A tyrosine at the end of a helix stands out in this site, with a methionine one turn away and charged side chains close by. The target is a helix-turn-helix DNA binding domain protein from Omegavirus, and the binder is an antibody Fv.

Target sequence: MFDSYSDADLIRLATDAPYDTEIRAELWDRADMDVAYGRGCELGTELERRGIRKPLPAIMSARVNGTAVDRYRRRWER

Starting design: VH: EVQLEESGPELVKPGASVKISCKASGYTFTSYPINWLRQKPGQGLEWIGWVYGDNTGYNEKFKDKATLTADTSSSIVYMHLSSLTSDDNAVYFCTRLSFSGKRAYWGEGTLLTVSS VL: DILMTQTPLSLPVSLGDQASISCRSSQSLLNFRGINYLEWYLQKPGQSPTLLIYKVSNRASGVPDRFSGSGSGTDFTLKISRVEAEDLGVYYCFQHSNGTSTFGAGTKLEVK

The predicted pose of the binder on its target:
Amino acid sequence: MFDSYSDADLIRLATDAPYDTEIRAELWDRADMDVAYGRGCELGTELERRGIRKPLPAIMSARVNGTAVDRYRRRWER
Amino acid sequence: EVQLEESGPELVKPGASVKISCKASGYTFTSYPINWLRQKPGQGLEWIGWVYGDNTGYNEKFKDKATLTADTSSSIVYMHLSSLTSDDNAVYFCTRLSFSGKRAYWGEGTLLTVSS
Amino acid sequence: DILMTQTPLSLPVSLGDQASISCRSSQSLLNFRGINYLEWYLQKPGQSPTLLIYKVSNRASGVPDRFSGSGSGTDFTLKISRVEAEDLGVYYCFQHSNGTSTFGAGTKLEVK
């Protein structure tokens, strides 16, 4: 969906549409890709500076559904 | 649409070098890495290296065999393979591999045949 | 470099069986943000590989729910709950964490 958009374009769009989780997800995927492929952390640093937050991961959603509590309880029961 | 167009097949003698190209279109070239892979007949995929903007990364196995470059203004990635032997017989792919579930895009492959 | 070891290399099954494929890395795939960038691809004969699973356990678009992935760190598993004929081919694990990219050697899923 965002194949023809530059990082700067997406940052502008994220600023203009702060509730759009797809734009924020794409930016953070690119930030992670930069780190994985040796470009460094500059994009992720800029996103944090601007307050462009990563969308909640599936793990955080599972915490709301009790999955994280179950993993935590099993650790203590050892 | 994202497309990756590789140069055509190569038939060369042992000891020669070749340069394989991959022209990318349909996306912001510098925003995604291009990976080079090879697949020998009847064998699995081997990762050679990647180009990502001005950056490159290599599989240690291939660092003395392959050199990766890019012309970002024309969106073309090149792979130079040197000192070729029959062990280098394979199809060579350029690919924009998946990241975070994005669709992977593959070149058609460049068949390299090293024969005497 | 990170080595990816797949087992088994050949997996004969009857259609309808469950299949399980293991992938082990020579070092942890967790990046500094605690994410494992580990994927599974399927290559059918004469075709380019297609993505099945990304980030360990997330199915790519259009992938049936009979495919599931699990694991963390160095140990990862792909399971197919009921193998169908269209599932036959070579399965690869692939990592792109920590500045490198590496495929496993592949597992050929075939009818016994």
């Amino acid at each position: 969906m965002f194949d023809s958009y530059s990082d700067a374009d997406l940052i502008r769009l994220a600023t203009d549409a702060p509730y759009d989780t797809e734009i924020r997800a794409e930016l953070w995927d690119r930030a992670d890709m930069d780190v994985a492929y040796g470009r460094g952390c500059e994009l992720g640093t800029e996103l944090e500076r601007r307050g462009i937050r990563k969308p909640l991961p599936a793990i955080m959603s599972a915490r709301v559904n009790g999955t994280a509590v179950d993993r935590y309880r099993r650790r203590w029961e050892r | 649409e994202v497309q990756l167009e590789e140069s055509g097949p190569e038939l060369v003698k042992p000891g020669a070098s070749v340069k394989i190209s991959c022209k990318a279109s349909g996306y912001t070239f510098t925003s995604y890495p291009i990976n080079w892979l090879r697949q020998k007949p009847g064998q699995g995929l081997e990762w050679i290296g990647w180009v990502y903007g001005d950056n490159t990364g290599y599989n240690e196995k291939f660092k003395d065999k392959a050199t990766l470059t890019a012309d970002t203004s024309s969106s073309i990635v090149y792979m130079h393979l040197s000192s070729l032997t029959s062990d280098d017989n394979a199809v060579y792919f350029c690919t924009r591999l998946s990241f975070s579930g994005k669709r992977a895009y593959w070149g058609e492959g460049t068949l390299l045949t090293v024969s005497s | 470099d990170i080595l990816m070891t797949q087992t088994p290399l050949s997996l004969p099954v009857s259609l309808g069986d469950q299949a399980s494929i293991s992938c082990r890395s020579s070092q942890s795939l967790l990046n500094f943000r605690g994410i494992n960038y580990l994927e599974w691809y399927l290559q059918k004969p004469g075709q380019s590989p297609t993505l099945l699973i990304y980030k360990v356990s997330n199915r790519a678009s259009g992938v049936p729910d009979r495919f599931s992935g699990s694991g963390s760190g160095t140990d990862f598993t792909l399971k197919i709950s009921r193998v169908e004929a269209e599932d036959l081919g070579v399965y690869y694990c692939f990592q792109h964490s920590n500045g490198t990219s590496t495929f496993g050697a592949g597992t050929k899923l075939e009818v016994k």

Every structure and every effect on binding described here comes from computation, not experiment. Binder residues are marked VH or VL and numbered sequentially along each chain; residues without a chain label are the target's. At the start, VH surrounds target Met33 and Tyr37 and reaches Asp3, while VL meets Asp32, Val35 and Ala36.

What does VH T28S + VH F99Y do to the starting design? Predicted affinity is about the same. VH Ser28 keeps the backbone hydrogen bond to Asp3 but loses threonine's side-chain bonds, while VH Tyr99 leaves Asp32 and Tyr37 for Asp29 and Arg30. Neither edit is kept.

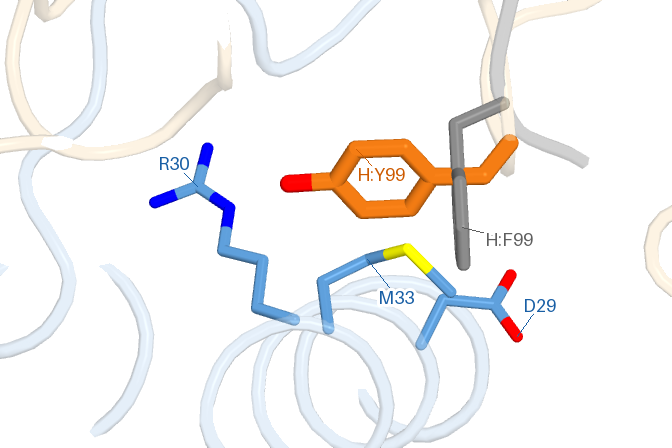
VH F99Y near target Asp29, Arg30 and Met33, with the superimposed old side chain gray, the new one orange and target residues blue. The close-ups each come from a single predicted structure, whose polar contacts are dashed; the text counts only contacts that most of the models share.

How does VH T28G fare? It leaves predicted affinity essentially unchanged and is set aside. Glycine still pairs its backbone with that of Asp3, suggesting that threonine's side-chain bonds add little.

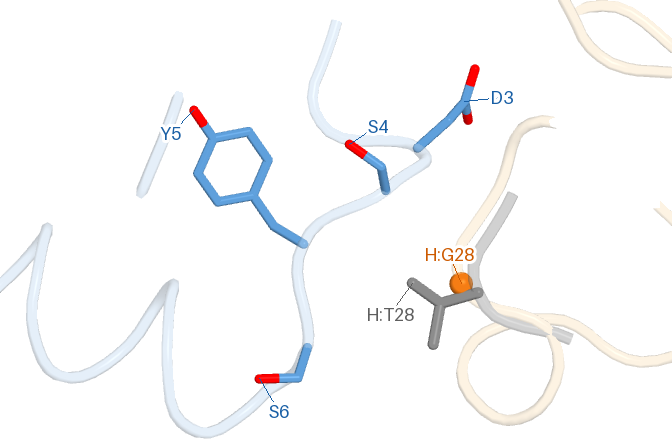
VH T28G beside target Asp3, Ser4, Tyr5 and Ser6.

What follows from VH S100R + VL S101R? Predicted affinity is lower. VH Ser100 hydrogen-bonds to Asp29, and VL Ser101 grazes target Tyr37. The mutant cannot be placed reliably on the target, so its contacts offer no explanation.

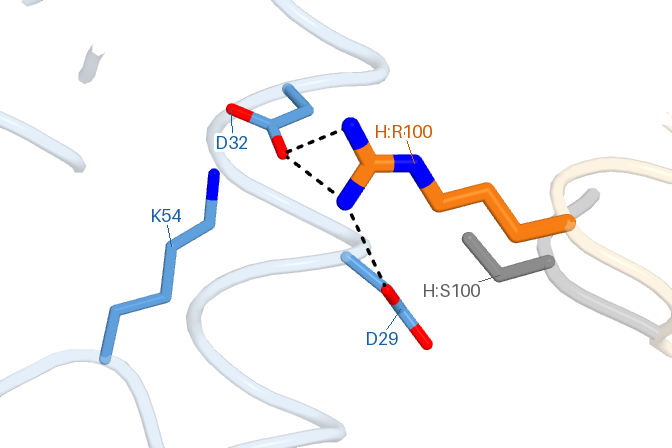
VH S100R with target Asp29, Asp32 and Lys54.

And VH N55E + VL H96I? Predicted affinity is higher, making this mutant the running best. In CDR-H2, VH Glu55 trades a hydrogen bond to the Gly38 backbone for a salt bridge with Arg39. In CDR-L3, VL Ile96 packs against Ala36 and Tyr37, which histidine only brushed. Charge pairing, nonpolar packing or both could be responsible.

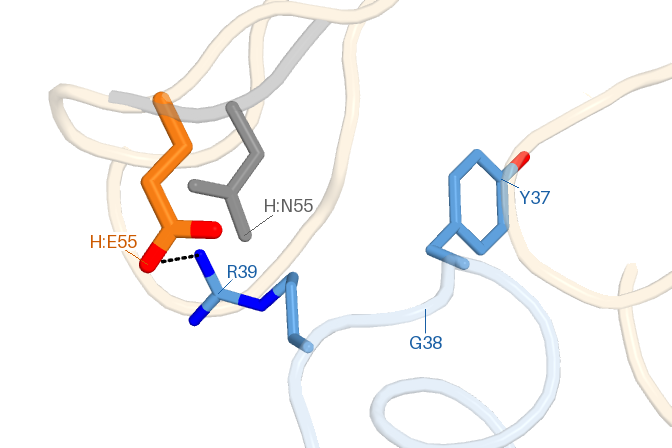
VH N55E beside target Tyr37, Gly38 and Arg39.

What happens in CDR-H1 with VH Y27L + VH Y32V? The mutant has lower predicted affinity. VH Leu27 still rests against Asp3, but VH Val32 loses tyrosine's hydrogen bonds to Glu26 and Arg30 and scarcely reaches Met33, making it the likelier cause.

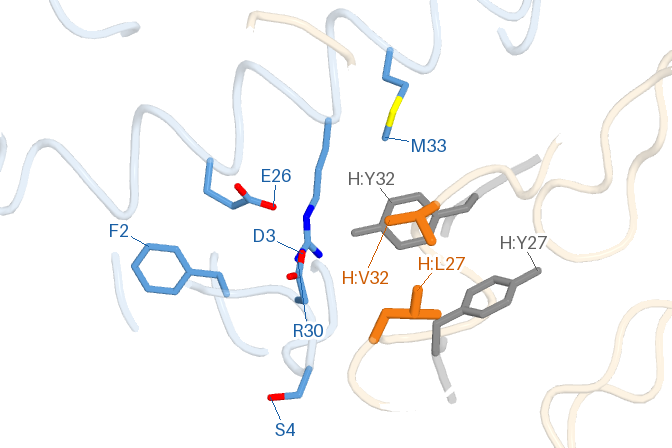
VH Y27L + VH Y32V with target Asp3, Glu26, Arg30 and Met33.

What about VL G99Y? Predicted affinity is lower. The tyrosine touches Gly38, but glycine's backbone hydrogen bond to Ala36 disappears. A bulky residue may keep this part of CDR-L3 from settling against the helix end.

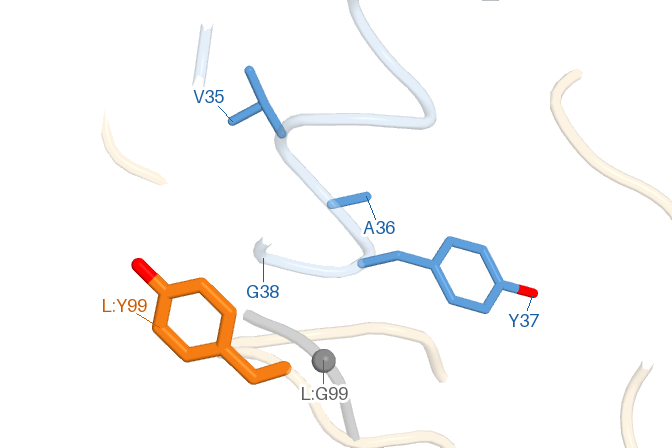
VL G99Y beside target Val35, Ala36, Tyr37 and Gly38.

How does VH F99P + VH S100Q compare? It comes out lower in predicted affinity. VH Gln100 gains packing against Asp29, but where VH Phe99 covers Asp32, Met33 and Ala36, proline reaches only Met33. Proline may also constrain CDR-H3.

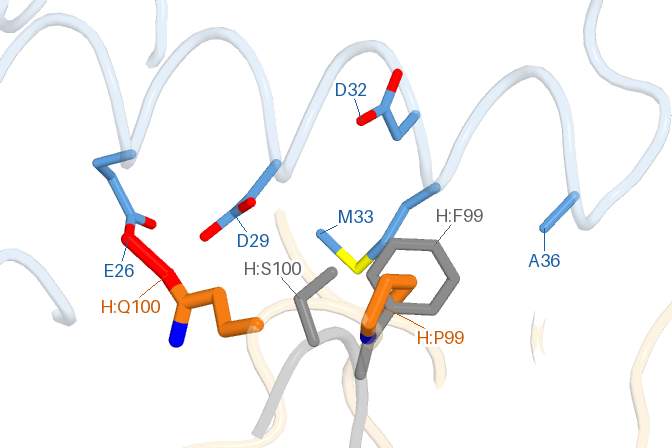
VH F99P + VH S100Q with target Asp29, Asp32, Met33 and Ala36.

What is the effect of VL R33F + VL I96G? Predicted affinity is far lower. VL Phe33 cannot make arginine's salt bridge with Asp32, and VL Gly96 has no side chain to pack against Ala36 and Tyr37. This mutant does not separate the two losses.

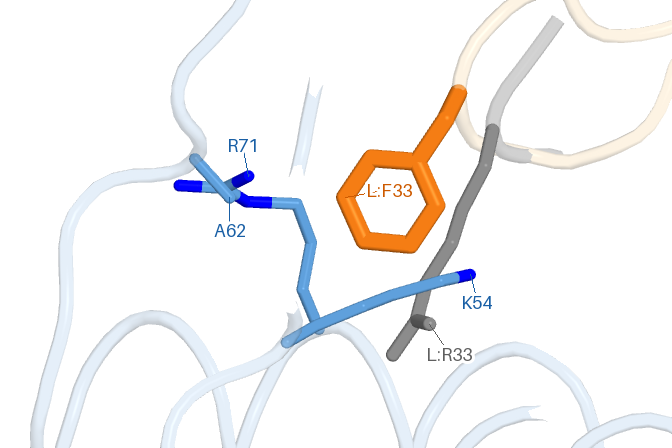
VL R33F, old and new superimposed, with target Lys54, Ala62 and Arg71.

What does VH T28S do alone? It gives higher predicted affinity and joins the running best. Serine retains the backbone bond to Asp3 while giving up threonine's side-chain contacts along Asp3 to Ser6. The contacts do not explain the gain.

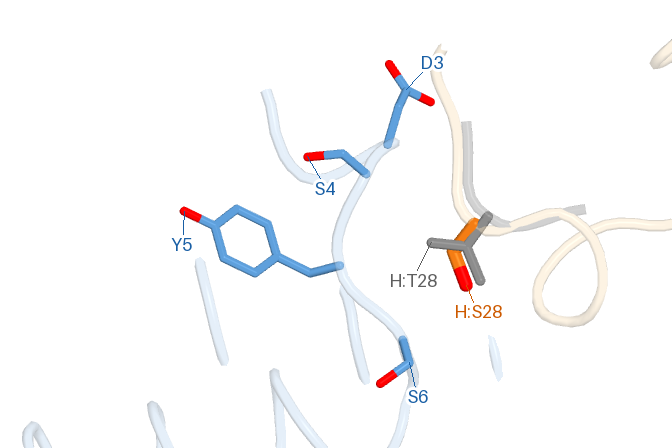
VH T28S beside target Asp3, Ser4, Tyr5 and Ser6.

Where does VL I35F + VL G99E land? Its predicted affinity is lower. VL position 35 has no lasting target contact before or after. VL Glu99 keeps the Ala36 backbone bond and adds packing against Tyr37 and Gly38, so any advantage of glycine probably goes beyond that bond.

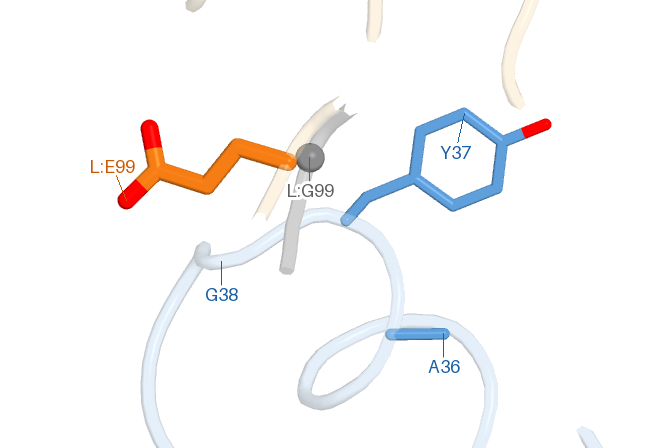
VL G99E, old and new superimposed, with target Ala36, Tyr37 and Gly38.

And VL S97F + VL G99D? Much lower predicted affinity results. VL position 97 only skims Ala36 either way, while VL Asp99 loses the backbone bond to it. VH Tyr52 also loses its backbone bond to Arg39, hinting at a wider disturbance.

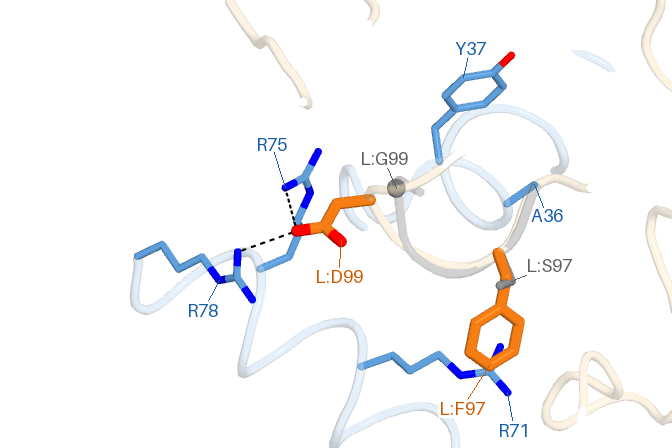
VL S97F + VL G99D, old and new superimposed, with target Ala36, Tyr37, Arg71, Arg75 and Arg78.

What comes of VH Y27S + VH Y32L? Predicted affinity is far lower. Both new residues touch Asp3, but VH Leu32 loses tyrosine's contacts with Glu26, Arg30 and Met33. Like valine, leucine seems unable to replace a ring that both packs and carries a hydroxyl.

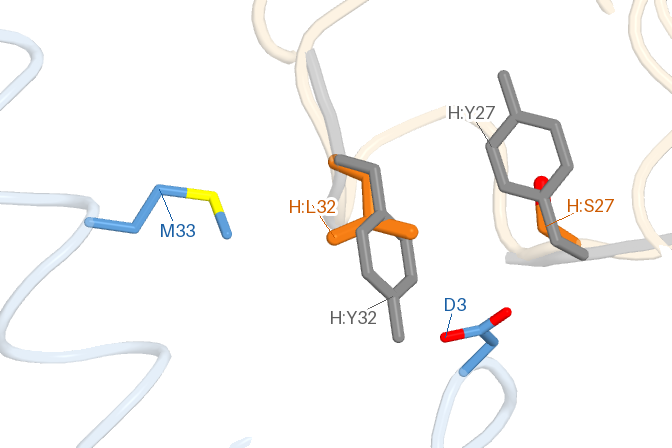
VH Y27S + VH Y32L, old and new superimposed, with target Asp3 and Met33.

How does VH Y52M + VL G99I perform? This pair has lower predicted affinity. VH Tyr52 lies against Met33, Tyr37 and Arg39 and hydrogen-bonds to Asp34; methionine keeps only the Arg39 packing. VL Ile99 loses the Ala36 bond, so either edit could account for the drop.

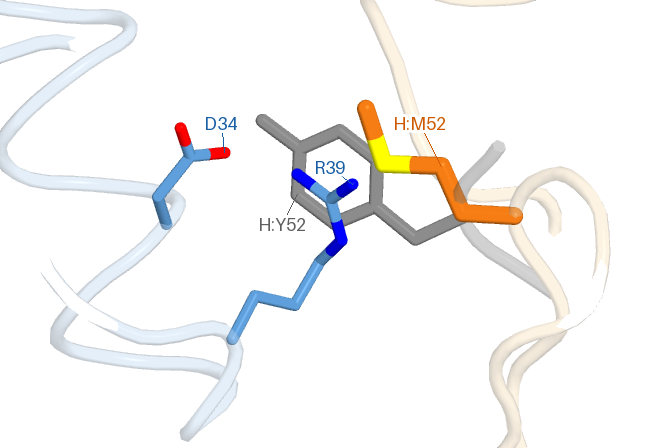
VH Y52M, old and new superimposed, with target Asp34 and Arg39.

What about VH Y27S + VH S31N? Predicted affinity is lower. VH Asn31 exchanges serine's hydrogen bond to Arg30 for packing there and bonds to the Asp3 and Tyr5 backbones, while VH Ser27 hardly reaches Asp3. The new bonds apparently do not make up for what is lost.

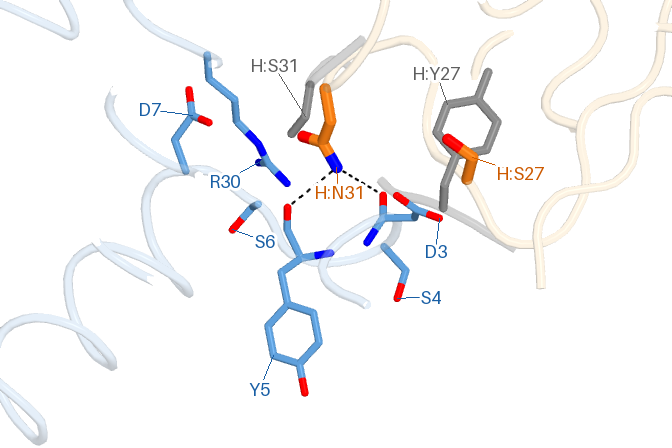
VH Y27S + VH S31N with target Asp3, Tyr5 and Arg30.

What does VL R33N + VL S97H bring? Predicted affinity is higher, and both edits enter the running best. VL Asn33 gives up the Asp32 salt bridge, VL His97 remains at the fringe of Ala36, and nearby VL Asn31 gains packing against Val35. CDR-L1 may sit better, though the contacts explain little. The salt bridge appears dispensable, which casts suspicion on VL I96G in the earlier pair.

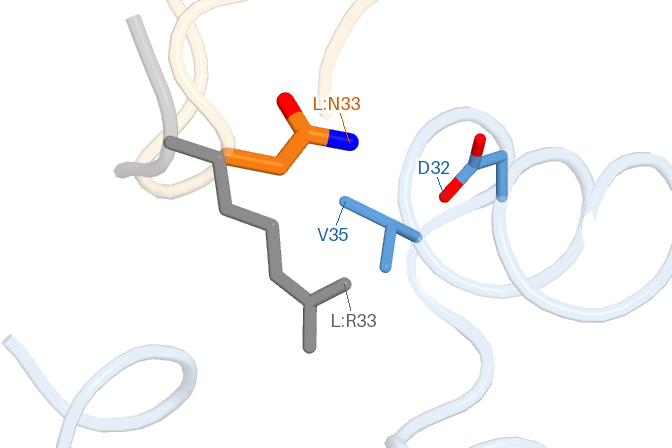
VL R33N, old and new superimposed, with target Asp32 and Val35.

How does VH F99Y + VL F32I fare? It is lower in predicted affinity. VH Tyr99 hydrogen-bonds to Glu26 and packs against Asp29, but leaves Asp32 and Ala36. Meanwhile VL position 32 moves from Val35 to Arg75 and Trp76. Both thus withdraw from the helix end.

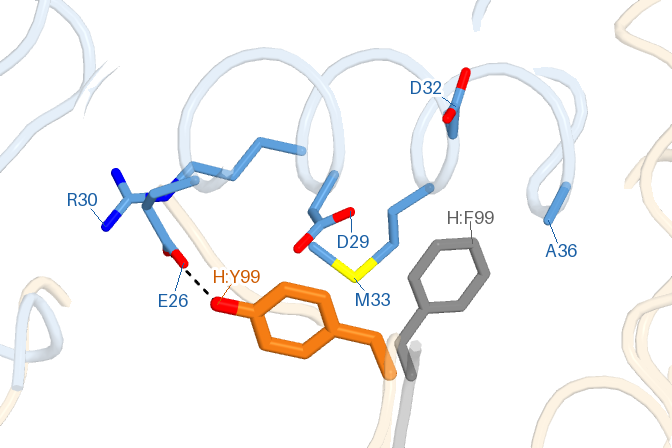
VH F99Y with target Glu26, Asp29, Arg30, Asp32, Met33 and Ala36.

What happens with VH Y32F + VH P33R? The mutant's predicted affinity is far lower. Without a hydroxyl, VH Phe32 cannot hydrogen-bond to Glu26 or Arg30. VH Arg33 gains a salt bridge with Asp34 but brings positive charge near Arg39. Both positions and VH Tyr52 lose their packing against Met33, plausibly adding to the cost.

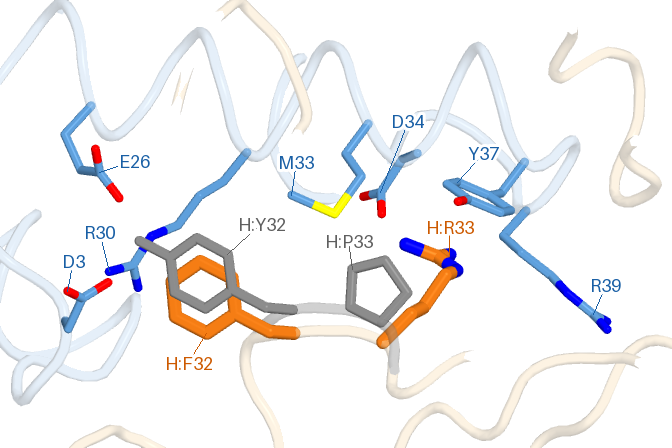
VH Y32F + VH P33R with target Glu26, Arg30, Met33, Asp34, Tyr37 and Arg39.

What does VH F99Y do by itself? Predicted affinity is lower. The ring again keeps Met33 but leaves Asp32 and Ala36 for Glu26 and Asp29. The hydroxyl's bond to Glu26 seems worth less than phenylalanine's original packing.

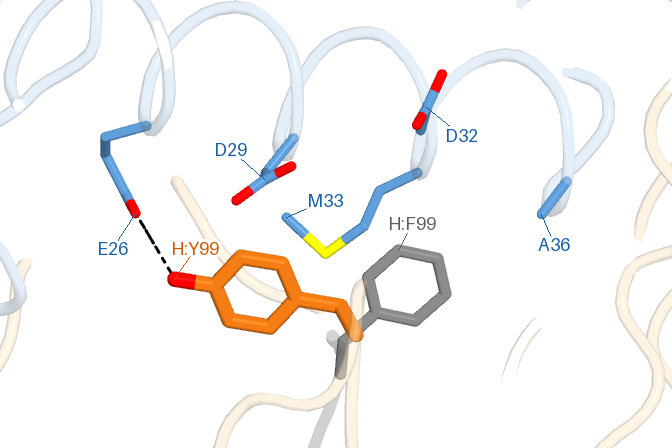
VH F99Y with target Glu26, Asp29, Asp32, Met33 and Ala36.

The best design overall carries VH T28S + VH N55E + VL R33N + VL H96I + VL S97H. Its predicted affinity is far higher than that of the start, and its interface is modelled with moderate confidence.

Final design: VH: EVQLEESGPELVKPGASVKISCKASGYSFTSYPINWLRQKPGQGLEWIGWVYGDETGYNEKFKDKATLTADTSSSIVYMHLSSLTSDDNAVYFCTRLSFSGKRAYWGEGTLLTVSS VL: DILMTQTPLSLPVSLGDQASISCRSSQSLLNFNGINYLEWYLQKPGQSPTLLIYKVSNRASGVPDRFSGSGSGTDFTLKISRVEAEDLGVYYCFQIHNGTSTFGAGTKLEVK

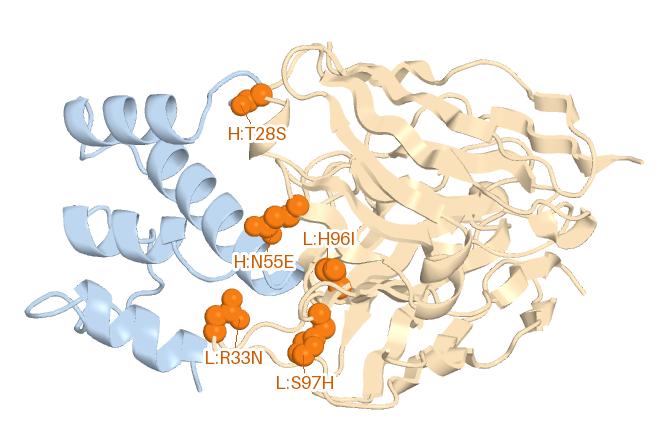
The final complex, with the target pale blue, the binder pale orange and side chains that differ from the start as orange spheres.

The predictions favor a binder that covers target Met33, Ala36 and Tyr37 with aromatic and nonpolar side chains: VH Pro33, VH Trp50, VH Tyr52, VH Phe99 and VL Ile96. Around that patch they favor well-placed polar partners, with VH Tyr32 bonding to Glu26 and Arg30 and an acid at VH position 55 facing Arg39. VH Arg96 and VH Lys102 pair with target acids, although neither is varied. Small residues suit the backbone contacts: serine at VH position 28 and glycine at VL position 99.

They disfavor a hydroxyl on VH Phe99 and tyrosine at VL position 99. On the weaker evidence of paired edits, they also disfavor other side chains at VL position 99, removing the tyrosines at VH positions 27, 32 and 52, and arginine at VH positions 33 and 100 or VL position 101. An added hydrogen bond or salt bridge tends not to raise predicted affinity when it costs packing on the helix.